User: An arginine on a helix of my target, the bacillithiol system redox-active protein YtxJ from a Planctomycetota bacterium, faces a row of aspartates on an 86-residue minibinder.

The target is MPRSRAAAKLRGMTTRRITTKHEYEASFQAPLFLLFKHSPTCPISARAFREYEIFAAAHADVPTAWVHVIDERPLARDASARTGVEHQSPQALLLAHGKAVWNASHDAISRTSLAAACGAQRS

The starting binder is SIKRKILRFLDKIEDAVLDLMDEALENQGGGGSSYSSYSIYRRYYDYYRNGRDADDEEDLSPPIQALARLLVSISELYEIIERLFQ

How do they fit together?

Expert: All the structures and outcomes here come from prediction rather than measurement, so real binding may differ. That arginine is the target's Arg73, which forms salt bridges with Asp15, Asp19 and Asp22 on the binder's first helix. The same helix runs past the target's Glu86, Gln88 and His106. The binder's second helix meets the target's Thr41, His68, Ile70 and Asp71, and its third lies against Cys42, Pro43, Ile44 and Arg47.

User: What does Asp15Val/Tyr38Phe do to the binder?

Expert: It is expected to reduce affinity. Asp15 pairs with the target's Arg73 and Arg77, while Tyr38, on the second helix, rests against Thr41, His68, Ile70 and Asp71. The substitutions remove a charge and a hydroxyl, and no reliable pose emerges to show which matters more. The starting binder stays.

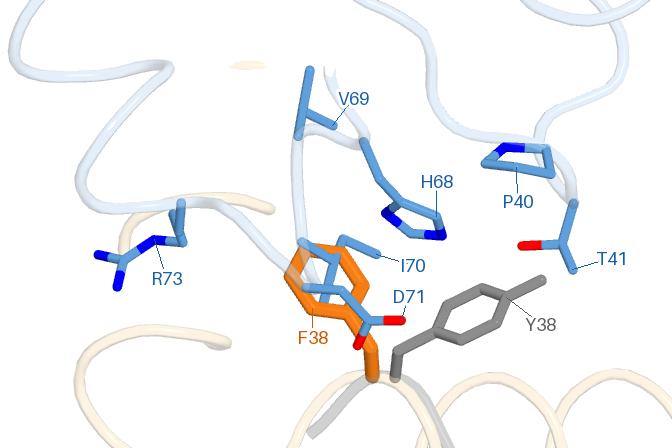
Tyr38Phe overlaid on the earlier pose near the target's Thr41, His68, Ile70 and Asp71, with the old side chain gray, the new one orange and target residues blue. Throughout, dashed lines are the polar contacts of just the one model drawn; the text follows the consensus of the predictions, so the two can differ.

User: And Glu82Asp, on the third helix?

Expert: The modelled interaction gets stronger. Like glutamate, aspartate touches the target's Ile44 and forms a salt bridge with Arg47, although it also sits near the like-charged Asp107. The binder's Arg42 gains contact with Thr41. The shorter acid may hold the ion pair with less flexibility. This becomes the best design so far.

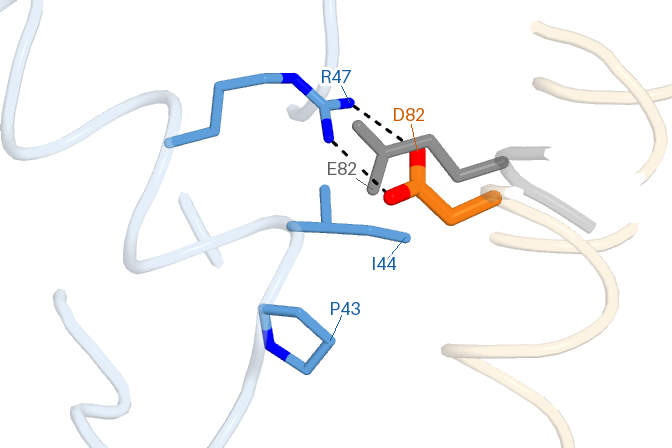
Glu82Asp beside the target's Pro43, Ile44 and Arg47.

User: How does Lys12Ile/Asp22Ile compare with that?

Expert: Predicted affinity falls sharply, and the binder has no dependable placement, so the pair is dropped. On the first helix, Lys12 pairs with the target's Glu86 and Asp22 with Arg73. Isoleucine can make neither salt bridge, though the two effects cannot be separated.

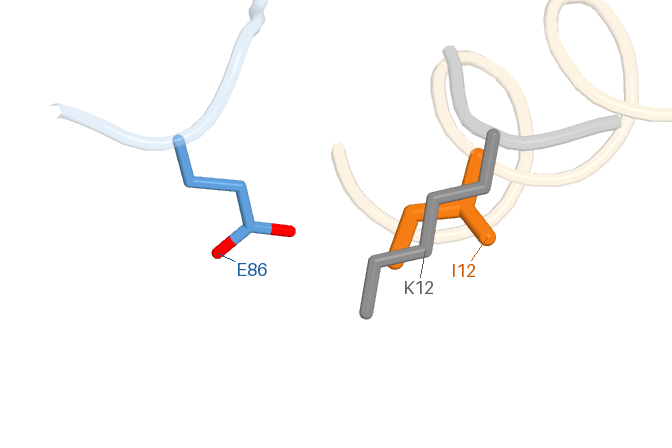
Lys12Ile with the target's Glu86.

User: What about Asp15Val alone?

Expert: It is expected to reduce affinity greatly and is not kept. Asp15 makes a backbone hydrogen bond with the target's Arg73 as well as its salt bridges, whereas the valine design has no trustworthy pose. Valine probably suffers from offering no charge to the arginines, and its branched shape is also less suited to a helix.

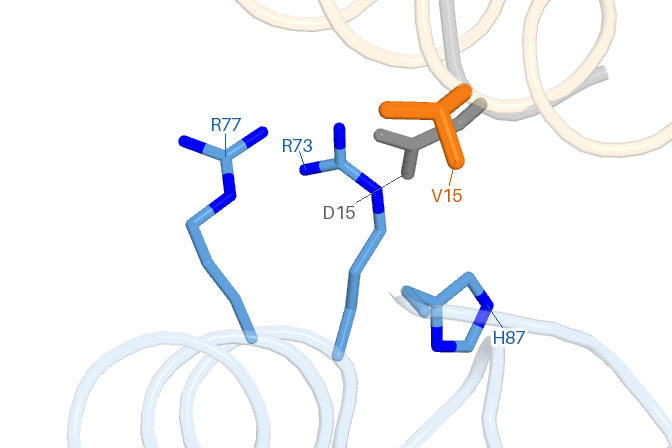
Asp15Val near the target's Arg73, Arg77 and His87.

User: Leu18Asp puts another acid near those arginines. What happens?

Expert: The modelled interaction gets much weaker, with no convincing pose, so leucine stays. Leu18, on the first helix, nestles against the target's Ile70 and Arg73. This spot seems to need a nonpolar surface, and a carboxylate would be costly to shield from water beside an isoleucine.

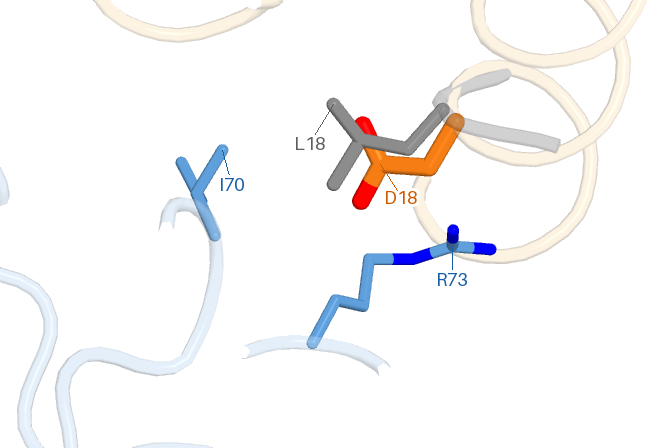
Leu18Asp superimposed on the earlier pose by the target's Ile70 and Arg73.

User: What comes of Arg4Glu, near the start of the first helix?

Expert: This is expected to enhance affinity. Arg4 has no consistent contact with the target, but glutamate lies against His106 and hydrogen bonds to it. A carboxylate is a good acceptor for a histidine ring, which plausibly explains the gain. Glu4 joins Asp82 in the best design so far.

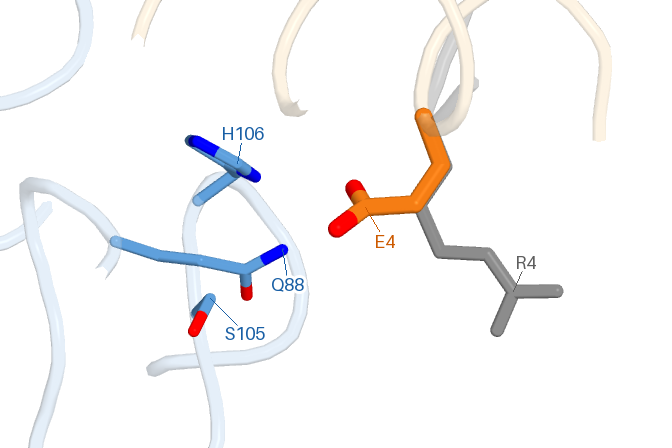
Arg4Glu near the target's Gln88, Ser105 and His106.

User: And Gln28Glu/Arg42Ile on top of that?

Expert: Predicted affinity rises, and both substitutions are carried forward. Binder position 28, on the first helix, makes no lasting target contact before or after. On the second helix, Arg42 leans on the target's Thr41, which Ile42 only grazes, and the binder's Tyr38 loses touch with Thr41. These contacts do not explain the gain, and neither substitution can be credited alone.

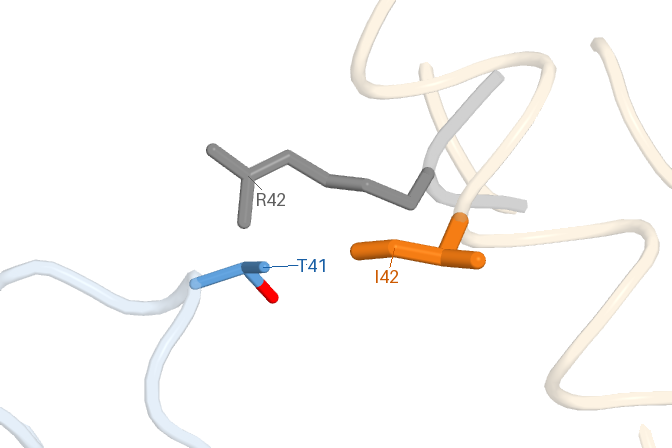
Arg42Ile beside the target's Thr41.

User: How does Tyr38Lys/Tyr45Phe fare?

Expert: The modelled interaction gets weaker, so both tyrosines stay. Lys38 still meets the target's Ile70 and Asp71 but loses His68. Tyr45, also on the second helix, now hydrogen bonds to the backbone of the target's Thr41, and phenylalanine keeps only the packing. The binder's Tyr41 loses its hydrogen bond to Thr41 too, while Tyr78 gains contact with Ile44. The lost ring or the lost hydroxyls could be responsible.

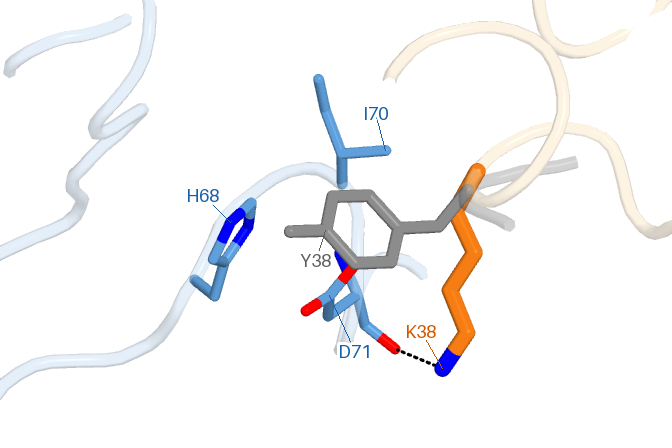
Tyr38Lys with the target's His68, Ile70 and Asp71.

User: What if the only substitution is Tyr38Phe?

Expert: That is expected to reduce affinity, and it is set aside. Phenylalanine covers the target's His68, Ile70 and Asp71 just as tyrosine does, but the binder's Tyr45 loses its hydrogen bond to the Thr41 backbone. The hydroxyl at position 38 may act indirectly, by helping to seat the second helix.

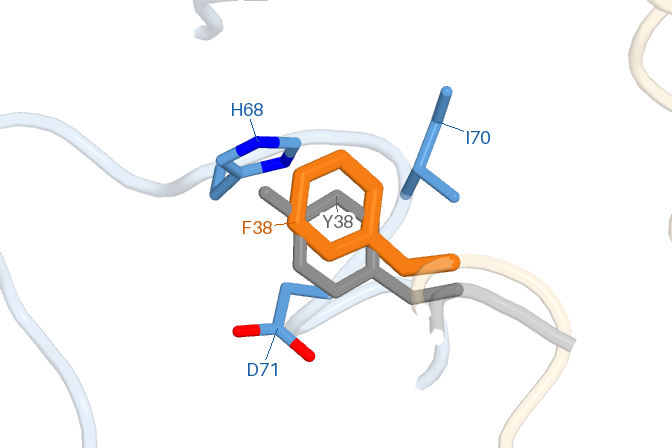
Tyr38Phe against the target's His68, Ile70 and Asp71.

User: What does Leu18Gly do?

Expert: Modelled binding weakens greatly, so it is not adopted. Glycine makes a backbone hydrogen bond with the target's Arg73 but gives up leucine's packing on that residue and Ile70. The binder's Asp15 trades its backbone hydrogen bond with Arg73 for packing, and Tyr38 leaves Ile70, gaining contact with Pro40 and a backbone hydrogen bond with Asp71. The likely costs are an uncovered Ile70 and a more flexible helix.

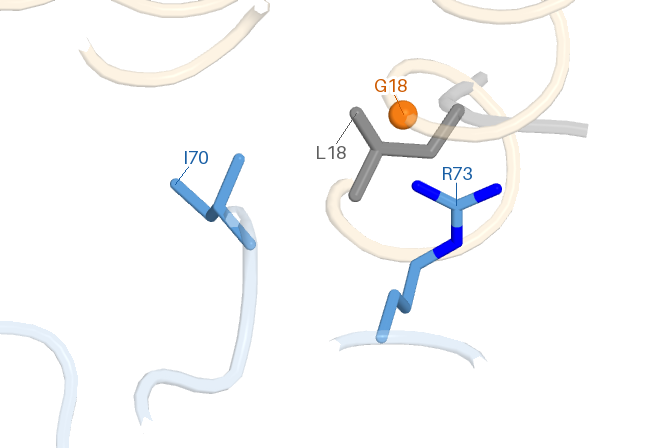
Leu18Gly by the target's Ile70 and Arg73.

User: And Lys12Glu/Leu18Lys?

Expert: A large drop in affinity is predicted, with no credible pose, and the pair is discarded. Glu12 would turn the salt bridge with the target's Glu86 into a repulsion, while Lys18 would put a positive charge beside Arg73 in place of leucine's packing. Either could be enough.

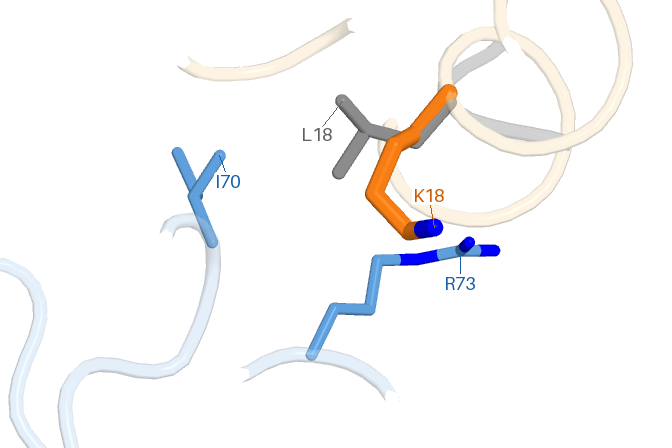
Leu18Lys laid over the earlier pose near the target's Ile70 and Arg73.

User: What is the outcome of Lys12Asn/Asp19Tyr?

Expert: The modelled interaction gets far weaker, and the best design so far stands. Lys12 pairs with the target's Glu86, and Asp19 with Arg73 and Arg77. Neutral replacements cannot keep those salt bridges, which may be why the binder finds no settled position, but the share of each is unknown.

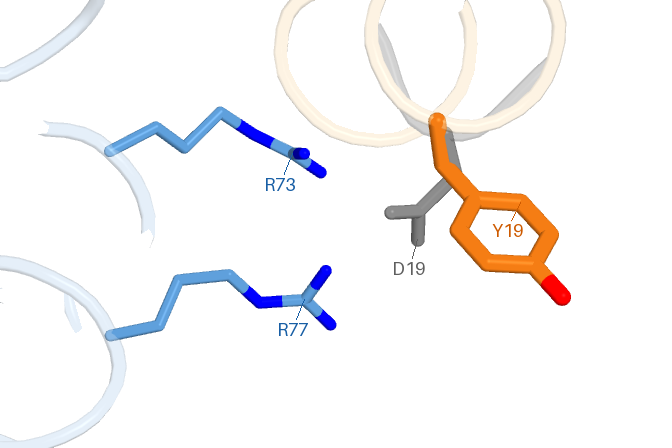
Asp19Tyr overlaid on the earlier pose beside the target's Arg73 and Arg77.

User: How about Asp11His, in the first helix?

Expert: It is expected to reduce affinity substantially, so it is left out. Histidine keeps aspartate's contact with the target's Gln88 and its hydrogen bonds to His106 and the Ser89 backbone, and adds packing on Ser89. Elsewhere, Tyr38 gains a hydrogen bond to His68, but the binder's Tyr41 and Tyr45 lose theirs to Thr41, and Asp15 its backbone bond with Arg73. The bulkier ring may nudge the whole binder out of position.

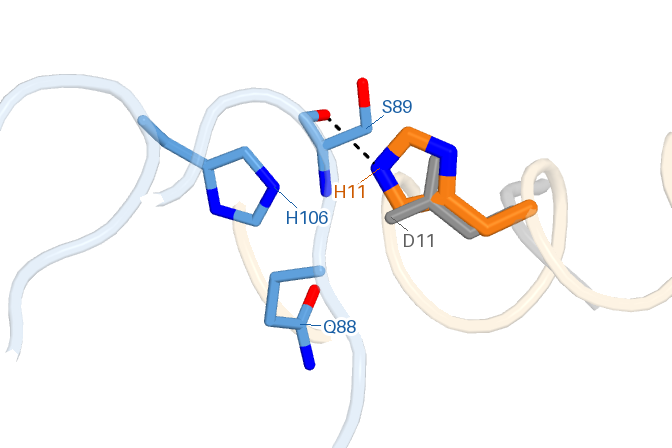
Asp11His near the target's Gln88, Ser89 and His106, with the old binder laid onto the new pose.

User: What happens with Asp15Gln/Leu18Arg?

Expert: Predicted binding is much weaker, the pose is uncertain, and neither substitution is kept. Gln15 lacks the charge that pairs with the target's Arg73, and Arg18 would bring a like charge to where leucine touches Arg73 and Ile70. Their effects are not separated, but the result fits the single substitutions at both positions.

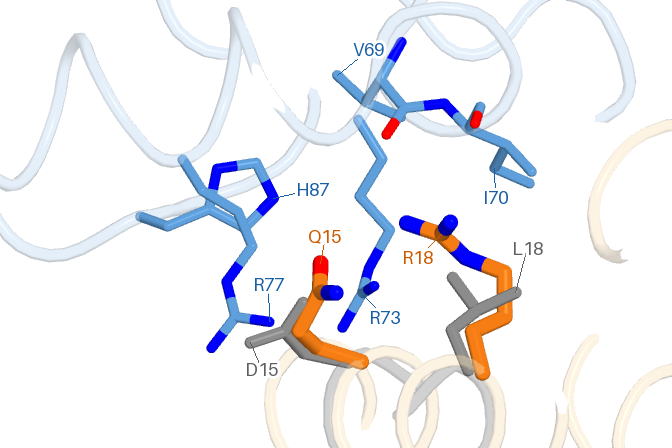
Asp15Gln/Leu18Arg superimposed on the earlier pose near the target's Ile70, Arg73 and Arg77.

User: And Tyr45Ala/Tyr78Phe?

Expert: The modelled interaction gets markedly weaker, so the tyrosines remain. Ala45 has none of Tyr45's packing or hydrogen bonding with the target's Thr41, and the binder's Tyr41 also loses its hydrogen bond there. On the third helix, Tyr78 rests on Cys42, whereas Phe78 only brushes Ile44. The hold on this target loop appears to loosen from both sides.

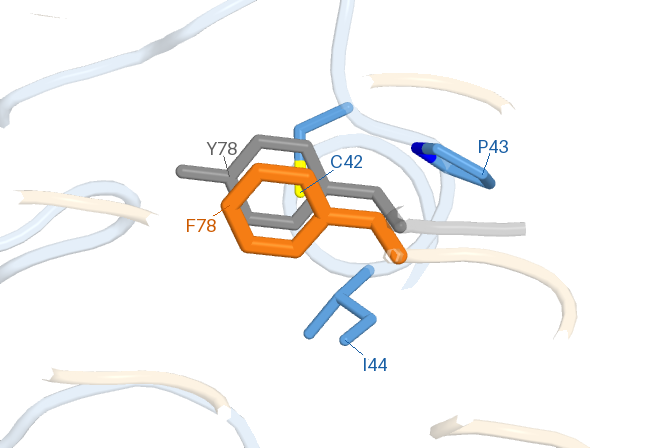
Tyr78Phe beside the target's Cys42, Pro43 and Ile44.

User: What does Glu4Lys do?

Expert: It is expected to reduce affinity greatly, and Glu4 is retained. The packing and hydrogen bond with the target's His106 disappear, leaving lysine, like the original arginine, without a stable partner. This suggests that the histidine favors an acceptor here over a positive side chain.

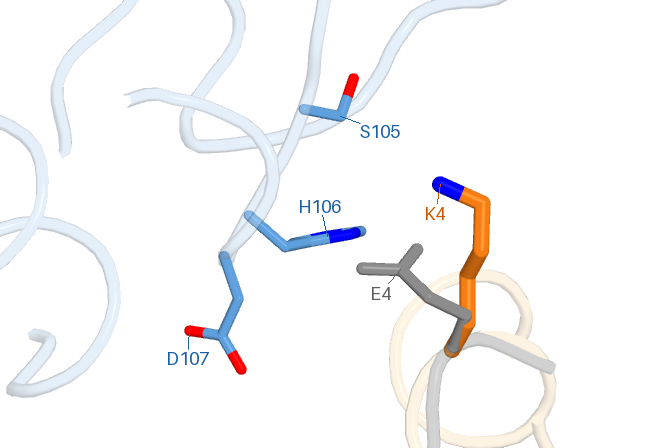
Glu4Lys near the target's Ser105, His106 and Asp107.

User: How does Asp82Gln turn out?

Expert: Predicted affinity goes down, so Asp82 stays. Glutamine touches the target's Pro43 and Ile44 and avoids the charge clash with Asp107, but loses the salt bridge to Arg47. The binder's Lys3 moves from near Arg47 to pack on Asp107, Tyr38 gains a hydrogen bond to His68, and Tyr41 loses its bond to Thr41. The ion pair probably outweighs the repulsion that comes with it.

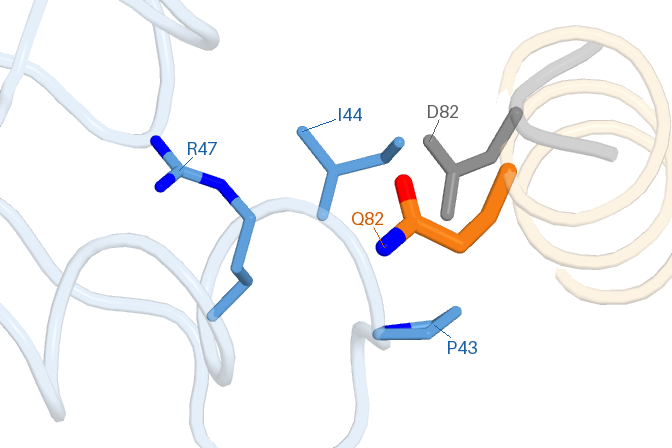
Asp82Gln with the target's Pro43, Ile44 and Arg47.

User: What about Asp11Asn/Ser73Ala in the binder?

Expert: The modelled interaction gets stronger, and both are kept. Asparagine, close to aspartate in size, preserves the contact with the target's Gln88 and the hydrogen bonds to Ser89 and His106. Binder position 73, on the third helix, has no regular target contact either way, though alanine generally favors helices. Asp82 gains contact with Pro43. The contacts offer little explanation, and neither substitution is assessed alone.

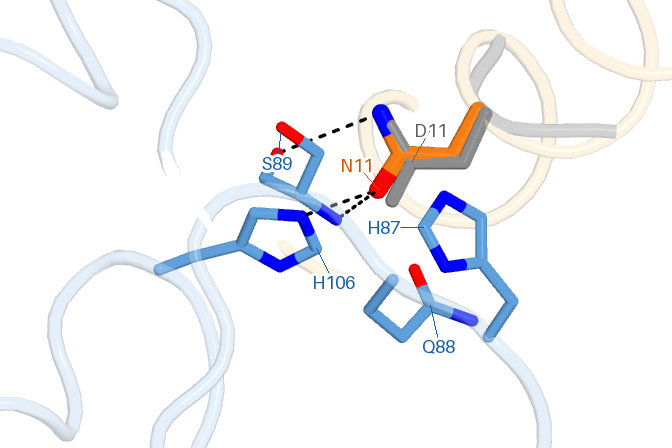
Asp11Asn among the target's His87, Gln88, Ser89 and His106.

User: Which design is best overall?

Expert: That last one, carrying Arg4Glu/Asp11Asn/Gln28Glu/Arg42Ile/Ser73Ala/Glu82Asp. It has a confidently modelled interface and is expected to bind far more strongly than the start.

Its sequence is SIKEKILRFLNKIEDAVLDLMDEALENEGGGGSSYSSYSIYIRYYDYYRNGRDADDEEDLSPPIQALARLLVAISELYEIIDRLFQ

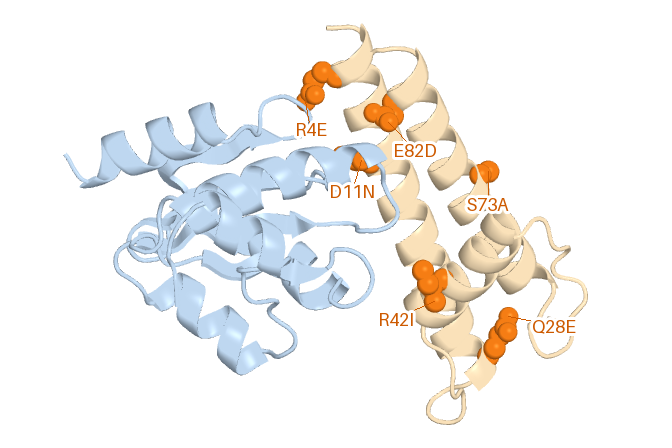
The final complex, with the target pale blue, the binder pale orange and side chains that differ from the start as orange spheres.

User: So what does this target want from a binder?

Expert: On the binder's first helix, the predictions favor Asp15 facing the target's Arg73, nonpolar Leu18 against Ile70, and Glu4 at His106. Position 11 suits a compact hydrogen bonding residue, asparagine or aspartate. Asp19 and Asp22 at the arginines and Lys12 at Glu86 also look worth keeping, although they are only changed in pairs of substitutions.

On the other helices, the predictions favor tyrosines at binder positions 38, 41, 45 and 78 around the target's Ile70, Thr41 and Cys42, with only Tyr38 examined alone. Position 82 wants an acid for Arg47, preferably aspartate. They disfavor removing the charge at 15 or 82, glycine or a charged residue at 18, a positive side chain at 4, histidine's bulk at 11, and loss of the hydroxyl at 38.